# Reading antibody mutations against a Pseudomonadaceae response regulator domain

The target, a response regulatory domain-containing protein from Pseudomonadaceae: MSQNNFLSEEELEALREITETPVRRPVILLVDDDEDVLAEMRELIETAEIDCLTASSAAEALRRITRDESSIDLLVTDLNMEGEGSGLDLVRELNLIGTFLPIIVLSGQAATRDVIEAMRLNVLDFMLKPVEPAYFLRVLSRSL

The starting antibody Fv: VH: QVQLVESGPGRVKPSQTLSLTCTVSGDSVSNKDSDWNWIRQPAGKELEWIGRIDYREKTNYNPSLKSRVTISVDRSKNEFSLTLNSVTAADTAVYFCGRDQGSNYFDYWGQGTLVTVSS VL: AIQMTQSPSTLSASVGDRVTITCRASQDVFVSVAWYQQKPGKAPKLLIYDASKLQSGVPTRFSGSGSGTEFTLTISSLQPDDFASYYCQQALGIPTFGRGTKVEIK

Co-folded model of the target and the binder:
């Protein structure tokens, strides 16, 4: 019952040869200035077989996106970050340089003005923190 | 304490392949928060970033060198390596390995190793 | 590629002097600039990142400023240990470095 799919060592080696072409997992860049939130959300994202890169500031996120040969499929950013700028500033800058990176924004609360601005910037989705894990993963899946 | 140590031959003949290894301690080449870089400095010239590799083995290379460069990892030895093909005298430089944590800022560097390309 | 023009190439100073080194990027790099110190035969050491943030363990006499295309490293009161070469580096896209500034004893 628990062992219905045993493969011979020769069959396993043949499968490795066929599948040794790199499988490209989706890559999300997760941006939040709270390291605990980054760690928790990265762990959640990675349960869905998605590679998760993190950035703790808008400047770091911009560097990650603009680094040569970087391949990021989806940006998930908090709207309100301390330091070099807000998540809205990041989204505005990305729009100015003409990237077509899909964007989901997160917000803590009381960000009605931020929700309106995010909608004007044509982000894919807007979510309130704390995110419900199953719902969050479904949003990610349909956005990839 | 993170430490990086470059090793490899100090002299390579023109048209041959330069190969260097960086041994990492205090961190892991499999650490998903760390990227592993090669940087070089010819005498009297600017530091030049060569490329990097991350925990996924995804590589990024300086376009000026991309056709000749390969960076790889050996997880069992906690090392990463540089291969530069078809070298000329212009490739004579001190070669450094460097760590960044996704930032493109190099917070730990090796001490550097001089590689001379000569007959 | 983004060019970093660093000046001066050599600077003579005495202990206690205020030292200022500048870097100009060929295009807007926002705050994505770092400064490194390197002594002969030794590894570069990160001093400043994001234009103005001090790396852990770096003395507070080092400071950085700037955004966009102009950046400055300042040593408020030069110490004997500060005679070294200094490099700026932009971190947006392909990393590129200035040619360095050698700070020498006067």
């Amino acid at each position: 019952m628990s062992q219905n799919n045993f493969l011979s060592e020769e069959e396993l080696e043949a499968l490795r040869e066929i599948t040794e072409t790199p499988v490209r997992r989706p890559v999300i860049l997760l941006v939040d200035d709270d390291e605990d939130v980054l760690a928790e959300m990265r762990e959640l994202i990675e349960t869905a077989e998605i590679d998760c890169l993190t950035a703790s500031s808008a400047a770091e996120a911009l560097r990650r996106i603009t680094r040569d040969e970087s391949s990021i499929d989806l940006l998930v950013t908090d709207l309100n970050m301390e330091g070099e700028g807000s998540g809205l500033d990041l989204v505005r800058e990305l729009n100015l340089i003409g990237t077509f990176l899909p964007i989901i924004v997160l917000s803590g609360q009381a960000a009605t003005r931020d929700v309106i601005e995010a909608m004007r910037l044509n982000v894919l989705d807007f979510m309130l923190k704390p995110v419900e894990p199953a719902y969050f993963l479904r949003v990610l899946s349909r956005s990839l | 304490q993170v430490q990086l140590v470059e090793s490899g031959p100090g002299r390579v003949k023109p048209s041959q392949t330069l190969s260097l290894t960086c041994t990492v301690s205090g961190d892991s080449v499999s650490n998903k928060d760390s990227d592993w870089n090669w940087i070089r400095q010819p005498a009297g010239k600017e530091l030049e970033w060569i490329g990097r590799i991350d925990y996924r083995e995804k590589t990024n290379y300086n376009p000026s060198l991309k056709s000749r460069v390969t960076i790889s990892v050996d997880r069992s030895k906690n090392e990463f390596s540089l291969t530069l093909n078809s070298v000329t005298a212009a490739d004579t430089a001190v070669y450094f390995c460097g760590r960044d944590q996704g930032s493109n800022y190099f917070d730990y560097w090796g001490q550097g190793t001089l590689v001379t390309v000569s007959s | 590629a983004i060019q970093m023009t660093q000046s001066p190439s050599t600077l003579s100073a005495s202990v206690g002097d205020r030292v200022t080194i500048t870097c100009r990027a060929s295009q807007d790099v926002f705050v994505s600039v770092a400064w490194y110190q390197q002594k002969p035969g030794k590894a570069p050491k990160l001093l400043i990142y994001d234009a103005s943030k001090l790396q852990s363990g770096v003395p507070t006499r080092f400071s950085g400023s700037g955004s966009g295309t102009e950046f400055t490293l300042t040593i408020s009161s030069l110490q004997p240990d500060d005679f070294a070469s200094y490099y700026c580096q932009q971190a947006l896209g392909i990393p590129t470095f200035g040619r360095g500034t050698k700070v020498e004893i006067k």

H: and L: mark the antibody's heavy and light chains, each numbered sequentially; unprefixed residues belong to the target. Every structure and outcome here comes from computation, not from measurement.

The site centres on a helix bearing L62, R63, R64, T66 and R67, with a strand around T54 and several acidic residues nearby. At the start, R67 forms salt bridges with H:D35 and H:D100, while R63 pairs with L:D50 and lies against H:Y105. Each mutant is compared with the parent sequence, meaning the best design so far.

## 1. L:A91->S + L:L92->K

Computed binding drops sharply with this pair. In the parent, CDR-L3 residue L:A91 only grazes R63, while L:L92 rests against L62, R63 and T66. The mutant cannot be placed reliably, so its contacts are unknown. Replacing a greasy side chain with a positive one beside R63 is a plausible problem, though the serine may contribute. Neither mutation is kept.

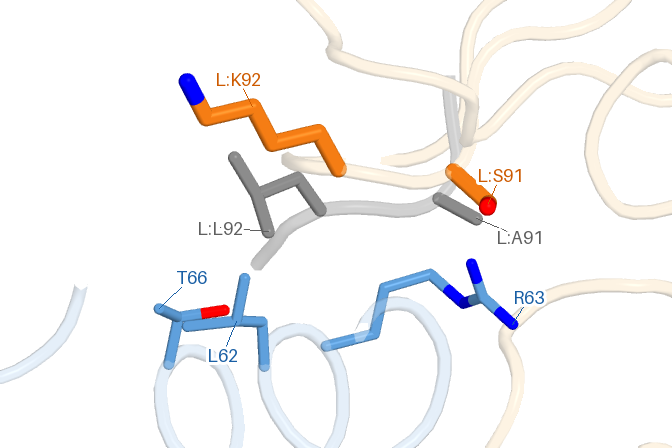
L:L92->K and L:A91->S beside L62, R63 and T66, with old side chains gray, new ones orange and target residues blue. Here and below, any dashes link polar atoms that lie close in one sampled model; the discussion ignores those that don't recur across predictions.

## 2. H:D33->Q + L:A91->G

The modelled interaction gets stronger. In CDR-H1, H:D33 gives up a salt bridge to R42, and the longer, neutral glutamine hydrogen-bonds to the backbone of T54. H:K32 and H:Y55 also gain contacts with D51, suggesting a better fit along that strand. L:G91 skims R63 just as alanine did. This mutant cannot separate the two mutations, and both enter the parent sequence.

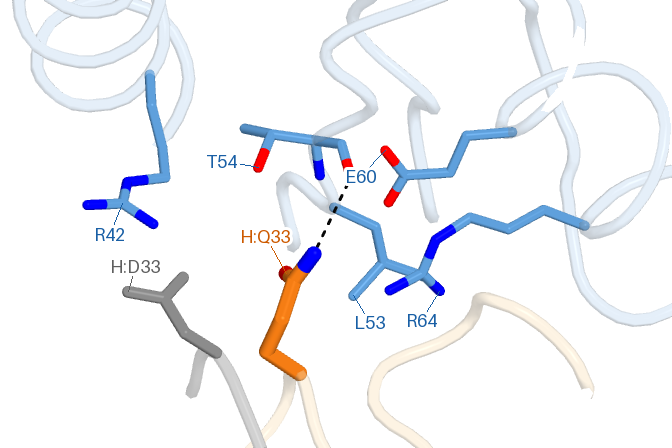
H:D33->Q with R42, L53, T54, E60 and R64.

## 3. H:S34->P + H:E57->G + H:N60->Y + H:Y105->F

This combination is predicted to be helpful and becomes the parent. In CDR-H2, H:Y60 keeps the asparagine's hydrogen bond and close contact with D68, and also reaches S71. In CDR-H3, H:F105 loses the tyrosine's hydrogen bond to R63 but still lies against it. Positions H:34 and H:57 have no lasting target contact before or after, although proline and glycine could alter loop shape. No single mutation can take the credit.

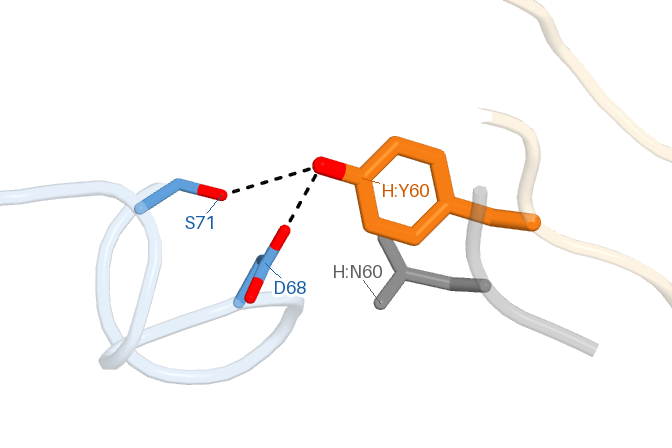
H:N60->Y with D68 and S71.

## 4. H:D35->S + H:Y55->I + H:F105->L + L:L92->V

By the model, this mutant is much less likely to bind, and it has no dependable bound structure. Serine lacks the charge H:D35 offers R67, and isoleucine cannot reproduce the H:Y55 hydrogen bond to D51. The other mutations remove the ring against R63 and shorten the side chain touching L62. Any of these could matter, and the parent stays.

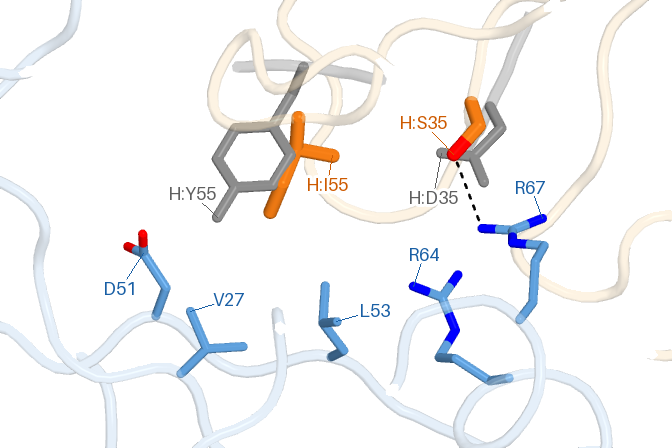
H:Y55->I and H:D35->S with V27, D51, L53, R64 and R67.

## 5. H:Q33->D

Restoring the aspartate is predicted to be harmful. It forms salt bridges with R42 and R64 and keeps the bond to the T54 backbone, but loses glutamine's hydrogen bond and snug fit with the T54 side chain. H:R56 and H:K58 also lose their bonds to S71.

This single mutation supports keeping glutamine. Fitting T54 seems to be worth more here than adding charge pairs, perhaps because exposed salt bridges compete with water.

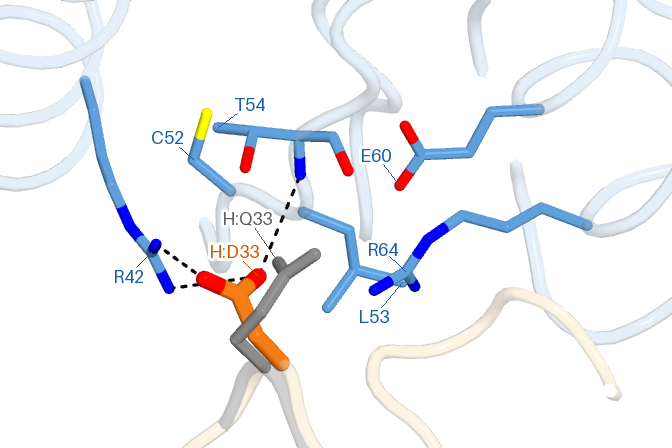
H:Q33->D with R42, C52, L53, T54, E60 and R64.

## 6. H:Y55->F + H:D100->E + L:S32->I + L:L92->V

Computed binding falls steeply, and the set is dropped. The mutations remove hydroxyls from H:Y55, which bonds to D51, and L:S32, which bonds to R63. They also lengthen an acid paired with R67 and shorten L:L92 beside L62. With no trustworthy model of the complex, the cause remains open. Mutant 4 also changes H:Y55 and L:L92, which casts suspicion on those positions without settling anything.

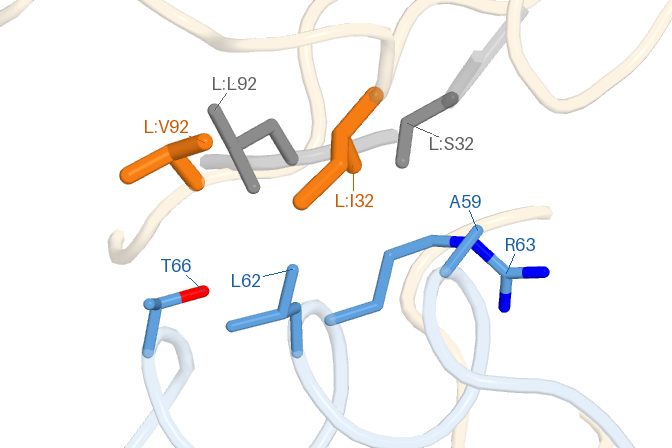
L:S32->I and L:L92->V with A59, L62, R63 and T66.

## 7. H:F105->R

The modelled interaction weakens. An aromatic face can lie comfortably against an arginine, as H:F105 does with R63. The replacement loses that contact and puts a positive charge close to R63, probably causing repulsion. New backbone hydrogen bonds from H:G102 to R64 and R67 do not make up for it, so phenylalanine stays.

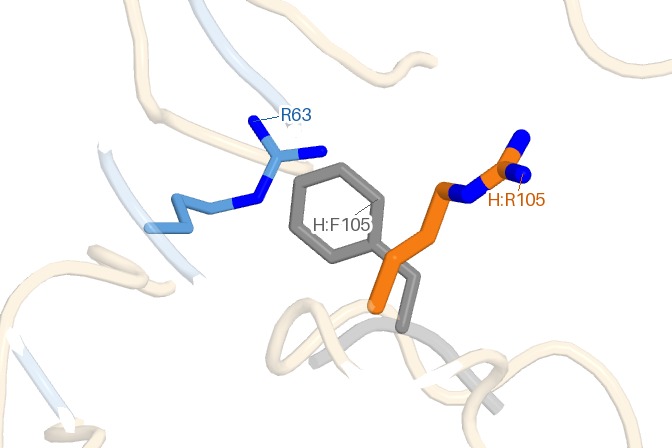
H:F105->R beside R63.

## 8. H:G102->M + H:S103->Q

Enlarging these CDR-H3 residues lowers computed binding. H:G102 only brushes the helix, whereas methionine makes a backbone hydrogen bond to R63. Glutamine keeps the serine's contacts with E60 and R63, and adds contact with R64 and a hydrogen bond to R67. These local gains do not explain the decline, though the loss of the H:R56 and H:K58 bonds to S71 might contribute. The parent is unchanged.

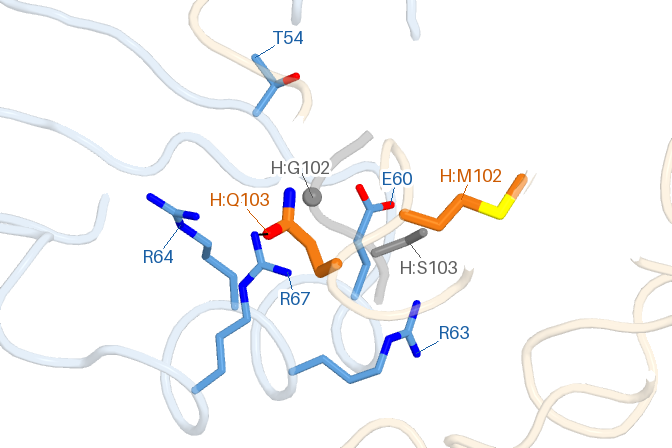
H:S103->Q and H:G102->M with T54, E60, R63, R64 and R67.

## 9. H:G102->L + L:D50->E

This pair is predicted to be harmless, with no clear gain. H:L102 makes a backbone hydrogen bond to R63. In CDR-L2, L:E50 preserves the aspartate's bond to S57 and salt bridge with R63, and adds a bond to the E60 backbone. Its charge, however, now sits near the acidic E60 and E82. Gains and costs may cancel, and neither mutation is carried forward.

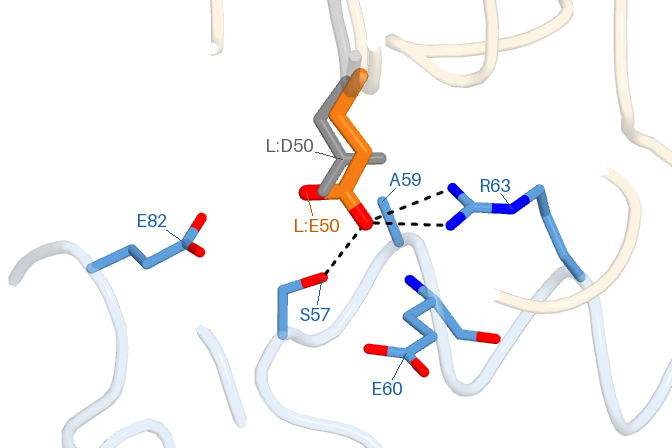
L:D50->E with S57, A59, E60, R63 and E82.

## 10. H:D100->E

Computed binding goes up. The aspartate in CDR-H3 pairs with R67, while glutamate, one methylene longer, bridges both R64 and R67. Those arginines sit about a helical turn apart, and the extra reach probably lets one acid serve both. Glutamate joins the parent sequence. It was also present in mutant 6, showing how a combination can mask a useful mutation.

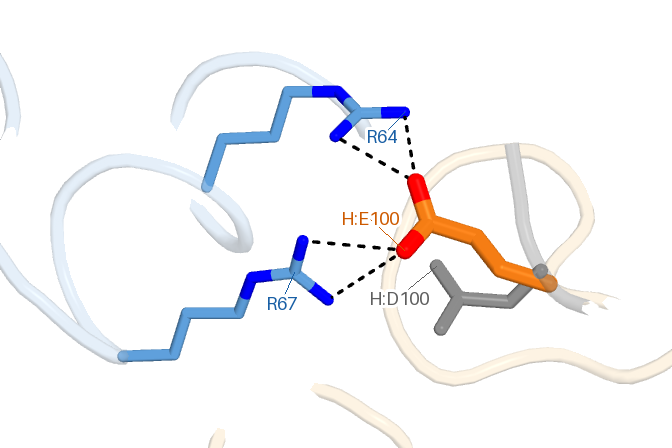
H:D100->E with R64 and R67.

## 11. H:R52->P + L:D50->S

The model rates this mutant far less likely to bind and finds no convincing placement for it. H:R52 lies against R67 despite their like charges; proline would remove that contact and could distort CDR-H2. Serine at L:50 cannot keep the salt bridge with R63, even if it could still reach S57. Either loss could be responsible, and both parent residues remain.

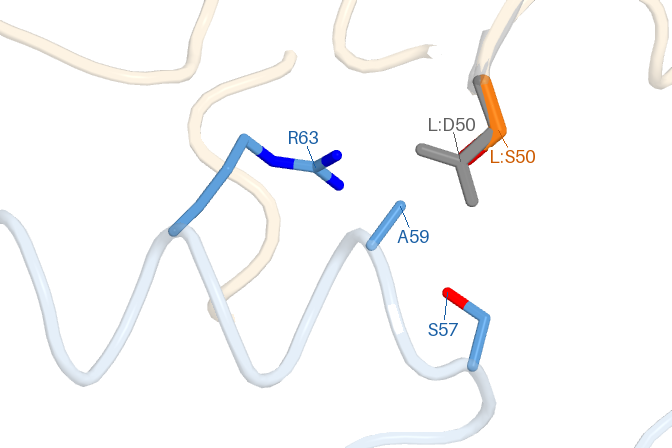
L:D50->S, laid onto the parent's pose, with S57, A59 and R63.

## 12. H:S103->G + L:F30->K

The modelled interaction strengthens, and both mutations are kept. Glycine gives up the serine's side-chain contacts with R63, R64 and R67 but retains the backbone bond to R63. In CDR-L1, L:F30 leaves L62, and the lysine lies along E93 in a salt bridge. L:L92 also gains contact with R63 and a backbone bond to T66. The new charge pair and a more flexible CDR-H3 are both plausible contributors.

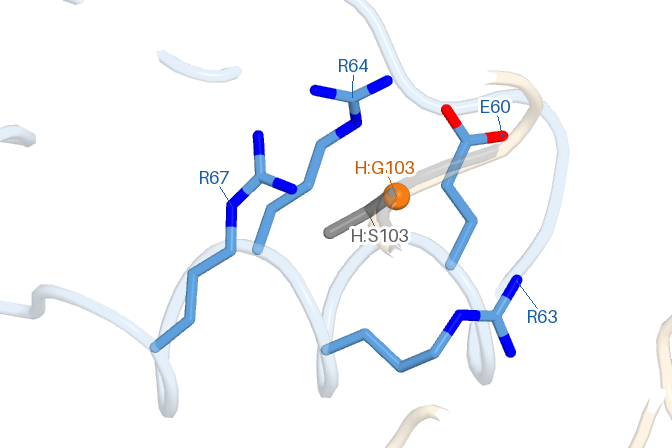
H:S103->G with E60, R63, R64 and R67.

## 13. H:R56->S + L:K30->H

Computed binding stays about level. Serine removes the positive charge of H:R56 from near R24 and makes no persistent contact itself. Histidine trades the E93 salt bridge for a hydrogen bond and also touches L62. This suggests that L:30 can engage E93 in more than one way, although the two mutations could offset each other. The parent stands.

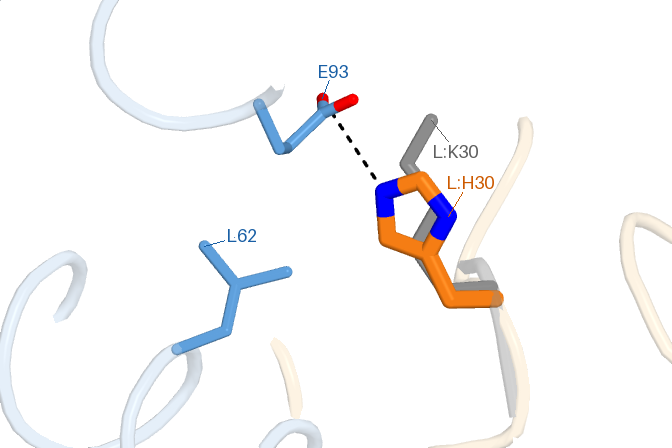
L:K30->H with L62 and E93.

## 14. H:E100->N

This mutation is predicted to be very harmful. The shorter, neutral asparagine loses the salt bridges to R64 and R67 and hardly reaches R67 at all. The H:G102 backbone bond to R63 also disappears. Together with mutant 10, this suggests that both negative charge and reach matter here. Glutamate stays.

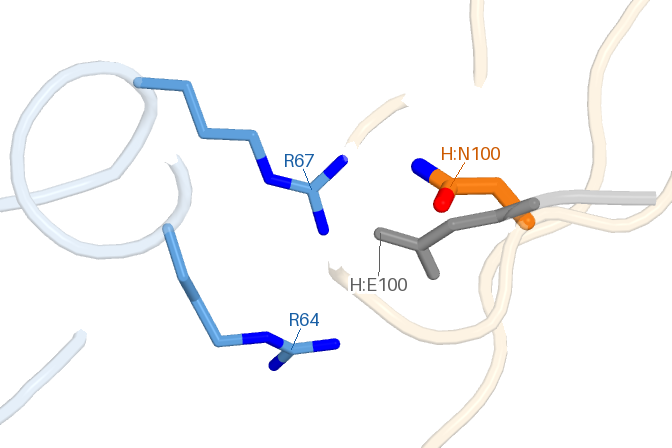
H:E100->N with R64 and R67.

## The resulting design

Mutant 12 is the best overall: VH: QVQLVESGPGRVKPSQTLSLTCTVSGDSVSNKQPDWNWIRQPAGKELEWIGRIDYRGKTYYNPSLKSRVTISVDRSKNEFSLTLNSVTAADTAVYFCGREQGGNFFDYWGQGTLVTVSS VL: AIQMTQSPSTLSASVGDRVTITCRASQDVKVSVAWYQQKPGKAPKLLIYDASKLQSGVPTRFSGSGSGTEFTLTISSLQPDDFASYYCQQGLGIPTFGRGTKVEIK

It carries H:D33->Q + H:S34->P + H:E57->G + H:N60->Y + H:D100->E + H:S103->G + H:Y105->F + L:F30->K + L:A91->G. Its predicted binding is far better than the starting design's, and the interface is modelled with confidence.

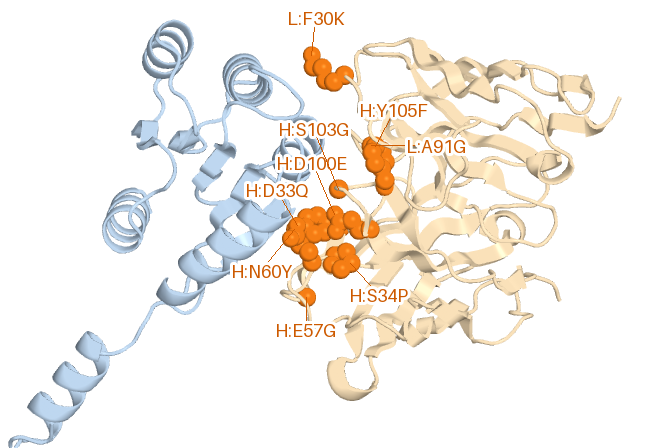
The final complex, with the target pale blue, the antibody pale orange and side chains that differ from the start as orange spheres.

## What this target wants

The predictions favor acids facing the arginine-rich helix, above all a glutamate at H:100 that spans R64 and R67. Single mutations also support glutamine over aspartate at H:33 against T54, and an aromatic ring over arginine at H:105 against R63.

Evidence from combinations is less direct. It favors keeping H:D35 and H:R52 at R67, an acid at L:50 and a hydroxyl at L:32 for R63, and leucine at L:92 against L62. Around the edge, the preferred design uses tyrosines at H:55 and H:60 to bond with D51 and D68, and a hydrogen-bond donor at L:30 for E93. Glycines at H:102 and H:103 suffice for backbone bonds to R63.

By these predictions, avoid neutralizing H:100, adding positive charge beside R63, or stripping several established contacts at once. Extra salt bridges or bulk do not by themselves improve computed binding.